# Editing a nanobody against a PadR domain

Target sequence: MKVPSPTEFDLLSALGMREVSGRDLAKRYEEETGKSMSYGTLYTAMRRLKDGGWVTARDDEDGDRRVRYFKLSGAGATALPKLIKLQSDFALGEVVV

Starting nanobody (VHH) sequence: QVQLVESGGGLVQAGGSLRLSCAASGITFSLYAMAWYRQDPGKQRALVARISSYGVTTYDDSVKGRFTISRDNAKNTVHLQMNSLKPEDTAVYYCNAALGYITEGYWGQGTQVTVSS

The two are predicted to dock like this:
Amino acid sequence: MKVPSPTEFDLLSALGMREVSGRDLAKRYEEETGKSMSYGTLYTAMRRLKDGGWVTARDDEDGDRRVRYFKLSGAGATALPKLIKLQSDFALGEVVV
Amino acid sequence: QVQLVESGGGLVQAGGSLRLSCAASGITFSLYAMAWYRQDPGKQRALVARISSYGVTTYDDSVKGRFTISRDNAKNTVHLQMNSLKPEDTAVYYCNAALGYITEGYWGQGTQVTVSS
Repeated sequence: MKVPSPTEFDLLSALGMREVSGRDLAKRYEEETGKSMSYGTLYTAMRRLKDGGWVTARDDEDGDRRVRYFKLSGAGATALPKLIKLQSDFALGEVVV
Repeated sequence: QVQLVESGGGLVQAGGSLRLSCAASGITFSLYAMAWYRQDPGKQRALVARISSYGVTTYDDSVKGRFTISRDNAKNTVHLQMNSLKPEDTAVYYCNAALGYITEGYWGQGTQVTVSS
């Protein structure tokens, strides 16, 4: 799997372990980071995460509109806790690079 | 071993103030969102205030303008300043540390806040 960029990592953290709509993901990202996220930027980043093996996407209908949902892939759900542990170990000075 | 230890609870008159503190160990504190939840008897814990790892705050509507959450990453502490306390603020308050939305994370033991009329 491809290592997430800082923005992609923040999106993975906002996504979490459950399925989330693109609208709710953008809202969570802004609530977590204080940074604006356009839907265009969101979908470009989520496509990169999907192509990198981190997430899956599906489309569904909610009334008169189409809604795109995202969740961690099986590989993503396995790898994300390990990536967080590595980042934590580095911050504590336990990993020599 | 992760530990979250709350302090600062107690008995206070309506209109008074309390400052809750939570000291964290065993985590890389700066990576965690920190929160205060309350629990009423027979109910699930409800969010009161949250501060993200970026410092962005979120409040339950019932406490906006009265409560302020803050964090000190150098001391690994989070605080809840509770002003203009009301009897309905009486509850057990819990400290929570979580990585974004990935887990519910870690919980403290809780501290009792009692507001008398």

The target is a transcription regulator PadR N-terminal domain-containing protein from Verrucomicrobiota. Its site is largely helical, with an acidic patch around Asp10 and Glu32 and a greasier surface around Leu80 and Ile84. All structures and binding outcomes here are computed, not measured.

Numbering is sequential along each chain, not by an antibody scheme. Edited residues are always the binder's, and the residues they touch are the target's.

## Mutant 1

Valine 56 to serine edits a CDR2 residue that grazes the target from Glu31 to Gly34. What does this do to affinity?

Prediction: It reduces it sharply.

No reliable binding mode emerges. Such light contacts hardly explain the loss, though valine's branched side chain may support the loop. Val56 stays.

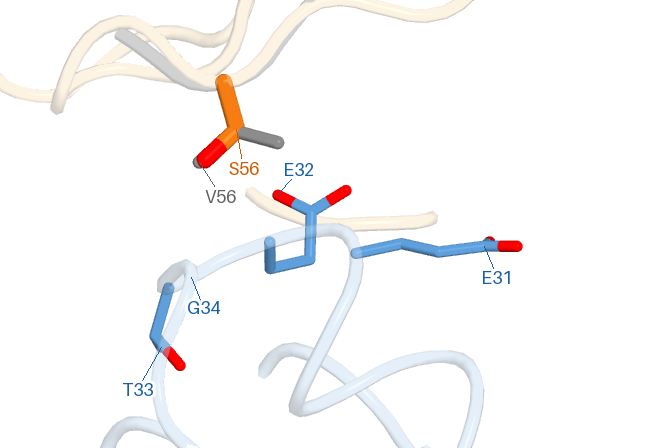
Valine 56 to serine, overlaid on the earlier pose by target Glu31 to Gly34, with the old side chain gray, the new orange and target residues blue. Here and below, any dashes link polar atoms that lie close in one sampled model; the text goes by what most predictions agree on, which may be fewer bonds.

## Mutant 2

Tyrosine 54 to arginine replaces a CDR2 ring that hydrogen-bonds to Asp10 and rests against Asp10, Glu32 and Thr33. Does this weaken or strengthen binding?

Prediction: Neither; it holds about steady.

Arginine forms a salt bridge with Asp10 and still touches Thr33. The charge pairing may just offset the lost ring packing. The starting design stays.

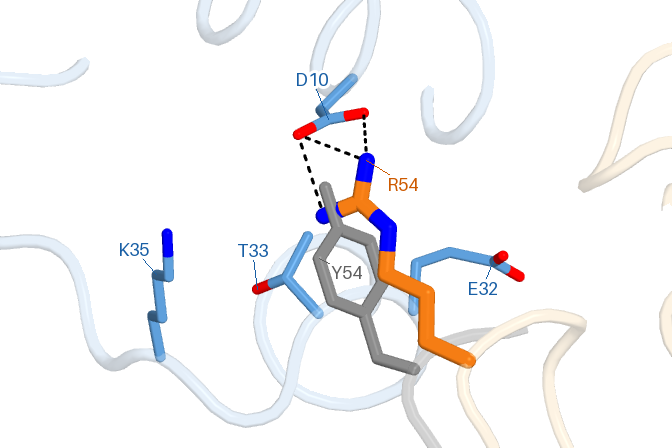
Tyrosine 54 to arginine, with target Asp10, Glu32, Thr33 and Lys35.

## Mutant 3

Leucine 99 to alanine shortens a CDR3 side chain lying against Ile84. Which binds more tightly, this mutant or the best design so far?

Prediction: The best design so far.

The binder shifts its pose, and alanine only brushes Ala91. A methyl group is probably too small to anchor the loop at Ile84.

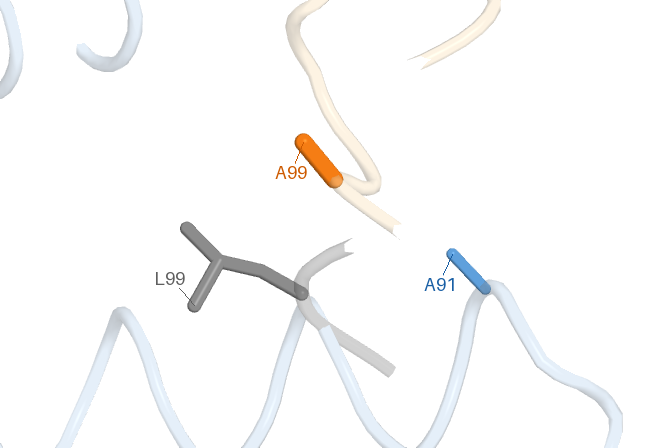
Leucine 99 to alanine near target Ala91, with the old binder overlaid on the new pose.

## Mutant 4

Arginine 50 to phenylalanine edits the CDR2 residue that forms a salt bridge with Glu32. How would this mutant fare?

Prediction: Likely far worse than the best design so far.

The binder finds no convincing pose. A neutral ring cannot pair with a carboxylate, which suggests that the salt bridge is an anchor.

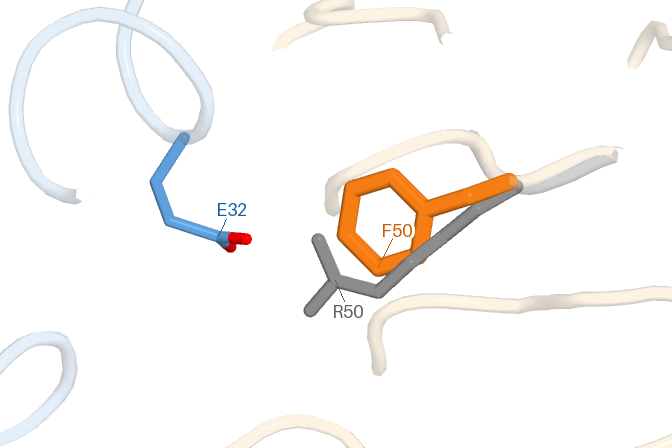
Arginine 50 to phenylalanine, overlaid on the earlier pose by target Glu32.

## Mutant 5

Serine 52 to histidine alters a CDR2 residue that nestles against Glu32 and hydrogen-bonds to its backbone. What happens to affinity?

Prediction: It falls steeply.

The binder's placement becomes uncertain. Serine's short hydroxyl suits a close approach to the backbone, where a ring probably lacks room.

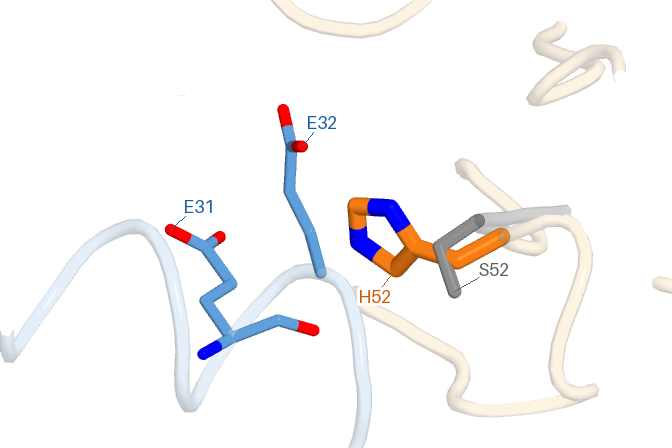
Serine 52 to histidine, with target Glu31 and Glu32.

## Mutant 6

Tyrosine 54 to arginine comes together with leucine 99 to tryptophan. The tyrosine touches Asp10, Glu32 and Thr33, and the leucine touches Ile84. Does the pair weaken or strengthen binding?

Prediction: It strengthens it.

Arg54 again pairs with Asp10, while Trp99 spreads across Phe9, Leu12, Ser13, Leu80 and Ile84. The binder's Tyr101 also gains a hydrogen bond to Glu31. Since arginine alone changed little, the likelier cause is tryptophan covering this mostly hydrophobic surface. Both edits carry forward.

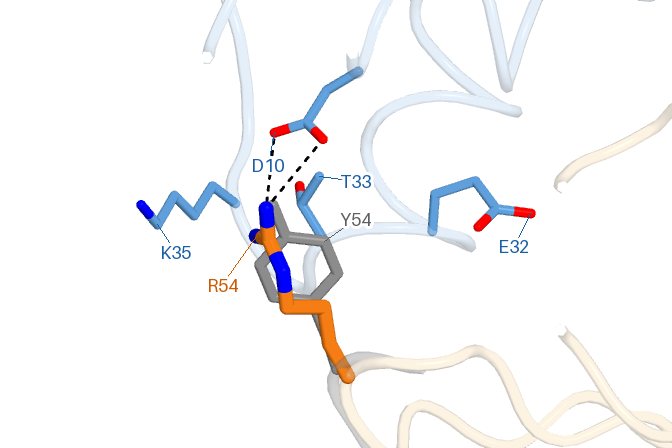
Tyrosine 54 to arginine, with target Asp10, Glu32, Thr33 and Lys35.

## Mutant 7

Tyrosine 101 to tryptophan enlarges a CDR3 residue that lies against Ala14, Arg28 and Glu32. It hydrogen-bonds to Glu31 and, backbone to backbone, to Ser13. Which binds more tightly, this mutant or the best design so far?

Prediction: The best design so far.

Tryptophan keeps the Ser13, Ala14 and Arg28 contacts but loses both glutamates. Extra ring area apparently cannot replace a well-placed hydroxyl.

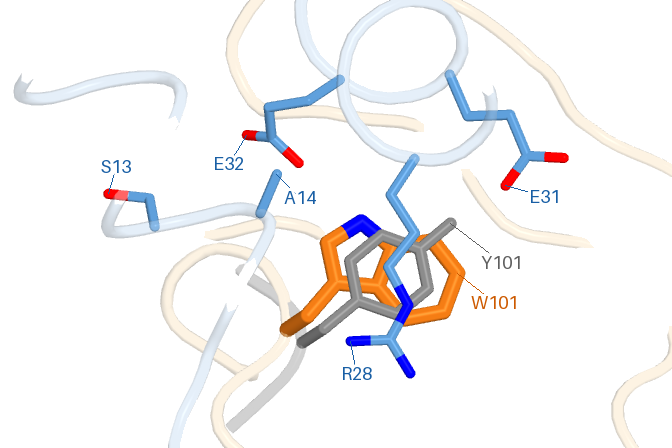
Tyrosine 101 to tryptophan, with target Ser13, Ala14, Arg28, Glu31 and Glu32.

## Mutant 8

Tryptophan 99 to serine replaces the ring covering Phe9, Leu12, Ser13, Leu80 and Ile84. How would the binder fare with this edit?

Prediction: Likely worse than the best design so far.

The pose changes, and serine merely skims Phe9 and Ala91. Like alanine, it seems too small to fill this space.

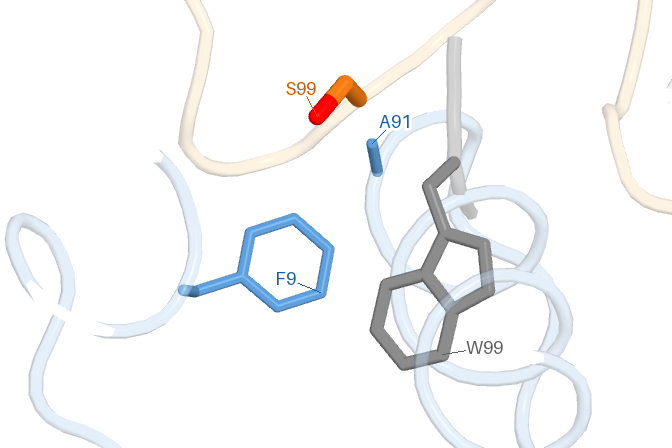
Tryptophan 99 to serine near target Phe9 and Ala91, with the old binder overlaid on the new pose.

## Mutant 9

Tyrosine 101 to leucine swaps the residue that bonds to Ser13 and Glu31 and touches Ala14, Arg28 and Glu32. What does this do to affinity?

Prediction: It reduces it greatly.

Leucine retains and loses the same partners as tryptophan did. Its larger penalty may come from giving up the aromatic face as well as the hydroxyl. Tyr101 stays.

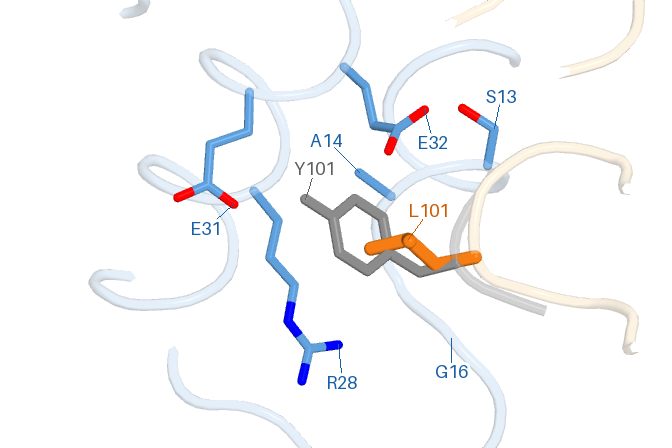
Tyrosine 101 to leucine, with target Ser13, Ala14, Gly16, Arg28, Glu31 and Glu32.

## Mutant 10

Serine 52 to tyrosine changes the residue hydrogen-bonded to Glu32's backbone. Is binding weakened or strengthened?

Prediction: It is much weakened.

As with histidine, no dependable pose appears. Tyrosine has a hydroxyl too, but at the end of a ring that probably crowds the target.

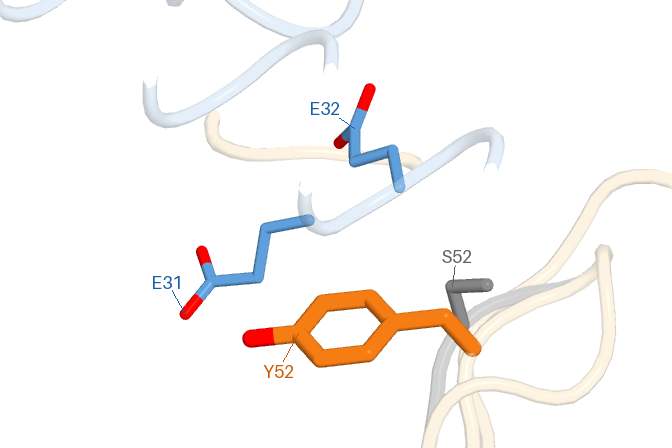
Serine 52 to tyrosine, with target Glu31 and Glu32.

## Mutant 11

Leucine 31 to lysine edits a CDR1 residue resting on Gln87 and Ser88. Which binds more tightly, this mutant or the best design so far?

Prediction: Neither; they look equivalent.

Lysine makes no lasting contact. The binder's Trp99 loses some packing while its Thr28 and Ile102 gain some, perhaps evening things out. Leu31 stays.

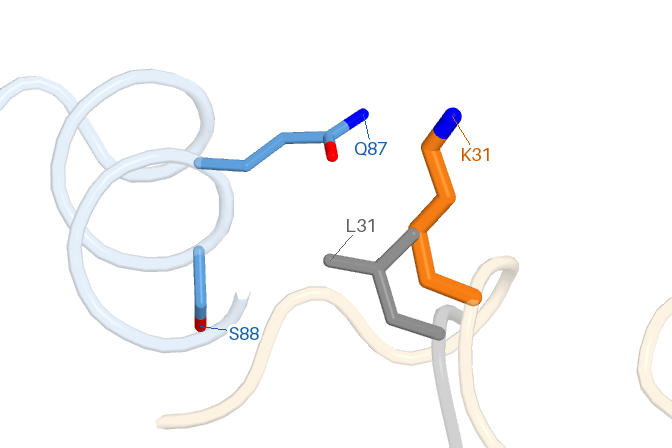
Leucine 31 to lysine, with target Gln87 and Ser88.

## Mutant 12

Leucine 31 to isoleucine moves the branch point of the side chain touching Gln87 and Ser88. How would this mutant fare?

Prediction: Likely far better than the best design so far.

Isoleucine touches the same residues, so its own contacts do not explain the gain. Its shape may reseat the binder slightly: Trp99 leaves the target's Leu12 but hydrogen-bonds to Gln87, the binder's Thr28 reaches Leu92, and its Ile102 regains Leu80. Ile31 carries forward.

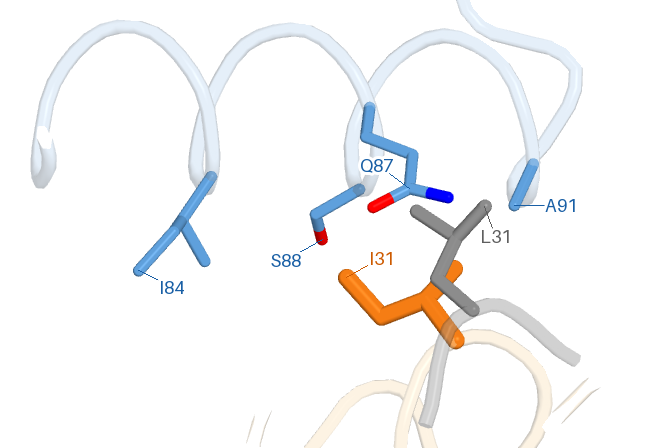
Leucine 31 to isoleucine, with target Ile84, Gln87, Ser88 and Ala91.

## Mutant 13

Glycine 100 to lysine adds a side chain where CDR3 passes lightly over Ser13 and Glu32. What happens to affinity?

Prediction: It drops sharply.

The binder has no well-defined placement, despite the acidic residues nearby. There may be no room for a side chain, or the loop may need glycine's backbone freedom.

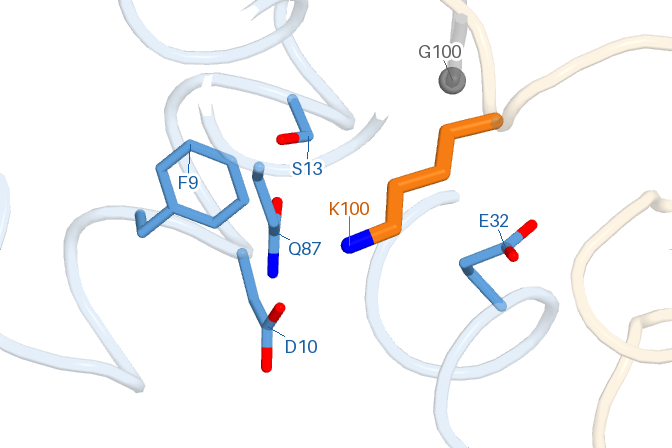
Glycine 100 to lysine, with target Phe9, Asp10, Ser13, Glu32 and Gln87.

## Mutant 14

Glycine 100 to serine puts a small polar group at the same spot, by Ser13 and Glu32. Does this weaken or strengthen binding?

Prediction: It weakens it severely.

Again no trustworthy pose results. That even serine is so costly suggests a need for glycine itself. Gly100 stays.

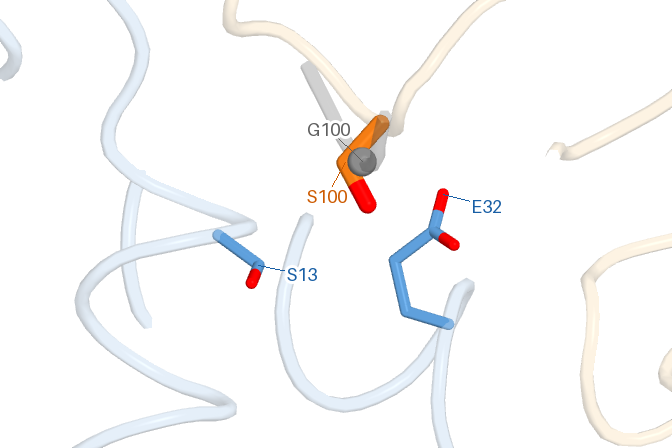
Glycine 100 to serine, with target Ser13 and Glu32.

## Mutant 15

Tryptophan 99 to leucine restores the starting residue. The tryptophan now covers Phe9, Ser13, Leu80 and Ile84 and hydrogen-bonds to Gln87. Which binds more tightly, this mutant or the best design so far?

Prediction: The best design so far, by a wide margin.

Leucine reaches only Ile84, and the binder's CDR1 loses some packing too. This edit isolates tryptophan's contribution and suggests that hydrophobicity without breadth is not enough.

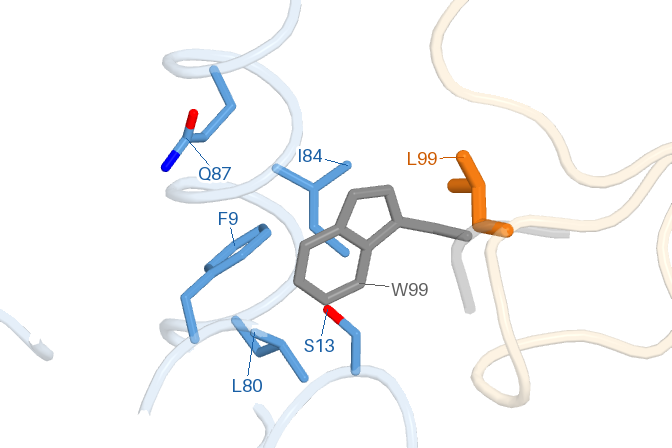
Tryptophan 99 to leucine, with target Phe9, Ser13, Leu80, Ile84 and Gln87.

## Mutant 16

Isoleucine 102 to phenylalanine enlarges a CDR3 residue that meets Gly16, Met17 and Leu80. How would the binder fare with this edit?

Prediction: Likely better than the best design so far.

Phenylalanine keeps those partners and adds Ser13 and Leu72. Its ring probably fills this mostly nonpolar patch more completely. Phe102 carries forward.

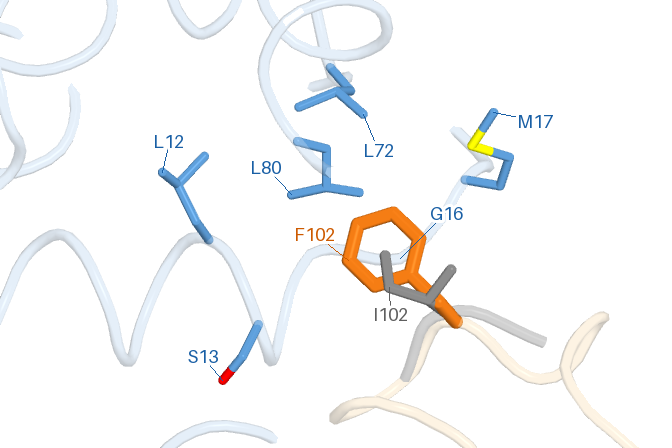
Isoleucine 102 to phenylalanine, with target Leu12, Ser13, Gly16, Met17, Leu72 and Leu80.

## Mutant 17

Isoleucine 31 to leucine comes together with phenylalanine 102 to glutamate. The isoleucine touches Gln87 and Ser88, and the phenylalanine touches Ser13, Gly16, Met17, Leu72 and Leu80. What does the pair do to affinity?

Prediction: It reduces it greatly.

Leu31 keeps the same partners, but Glu102 trades the ring's packing for salt bridges with the target's Arg18 and Arg28. The binder's Trp99 loses Phe9 and its bond to Gln87. Leucine was the poorer residue at 31 earlier, so glutamate's share of the loss is unclear. Neither edit is kept.

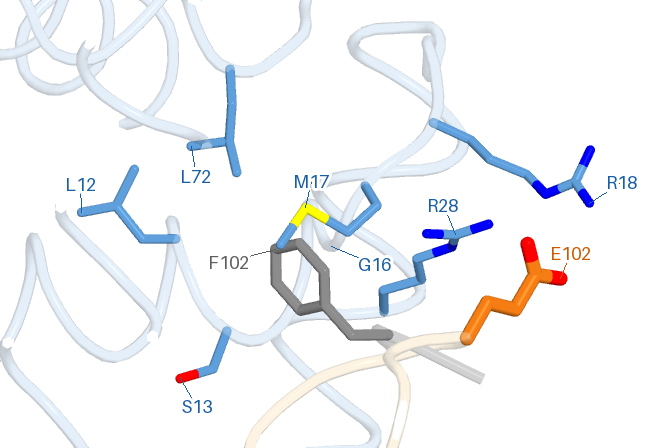
Phenylalanine 102 to glutamate, with target residues including Met17, Arg18, Arg28 and Leu72.

## Mutant 18

Tryptophan 99 to tyrosine swaps the ring that covers Phe9, Ser13, Leu80 and Ile84 and bonds to Gln87. Does binding weaken or strengthen?

Prediction: It weakens.

Tyrosine keeps Ser13, Ile84 and a hydrogen bond to Gln87, but misses Phe9 and Leu80. Its single ring seems too small to span the patch. The binder's Arg54 also sits near the target's like-charged Lys35. Trp99 stays.

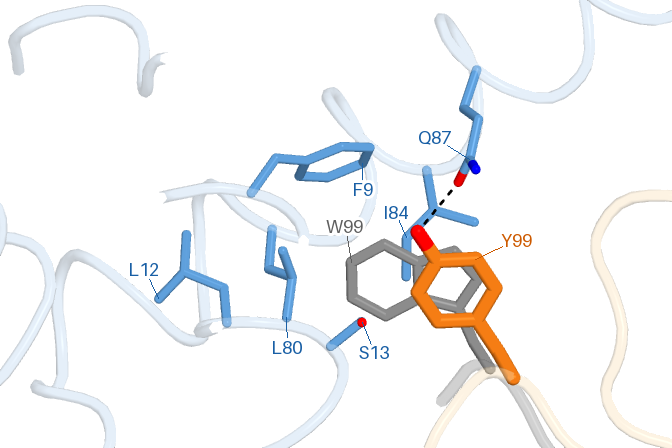
Tryptophan 99 to tyrosine, with target Phe9, Leu12, Ser13, Leu80, Ile84 and Gln87.

## What this target wants from a binder

Mutant 16 is the best design overall, predicted to bind far better than the start, with a confidently modelled interface. It carries leucine 31 to isoleucine, tyrosine 54 to arginine, leucine 99 to tryptophan and isoleucine 102 to phenylalanine.

Final sequence: QVQLVESGGGLVQAGGSLRLSCAASGITFSIYAMAWYRQDPGKQRALVARISSRGVTTYDDSVKGRFTISRDNAKNTVHLQMNSLKPEDTAVYYCNAAWGYFTEGYWGQGTQVTVSS

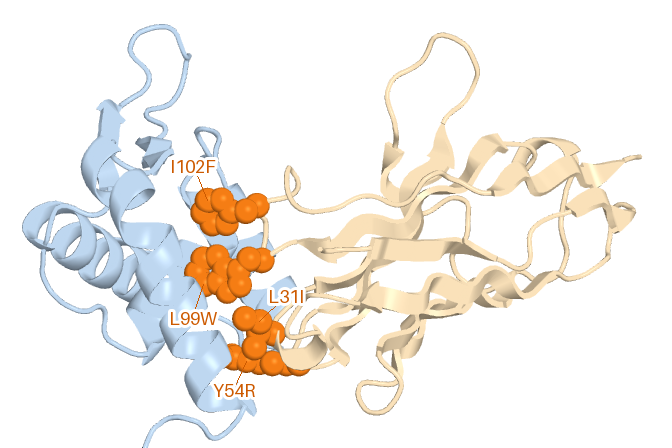
The final complex, with the target pale blue, the binder pale orange and the side chains that differ from the start as orange spheres.

On the hydrophobic surface, the predictions favor broad aromatic side chains from CDR3: Trp99 across the target's Phe9, Leu80 and Ile84, and Phe102 against Met17, Leu72 and Leu80. Between them they favor Gly100, with no side chain, and Tyr101, which can reach the target's Glu31. In CDR1, they prefer the branching of Ile31 beside Gln87 and Ser88.

At the acidic patch, they favor the binder's positively charged Arg50 and small Ser52 against Glu32, with Val56 alongside. Position 54 accepts either tyrosine or arginine facing Asp10.

The predictions argue against rings at binder positions 50 and 52, serine at 56, smaller residues at 99, added side chains at 100, and tryptophan or leucine at 101. They also give no reason to trade hydrophobic packing for salt bridges at 102, though glutamate there was never tested alone.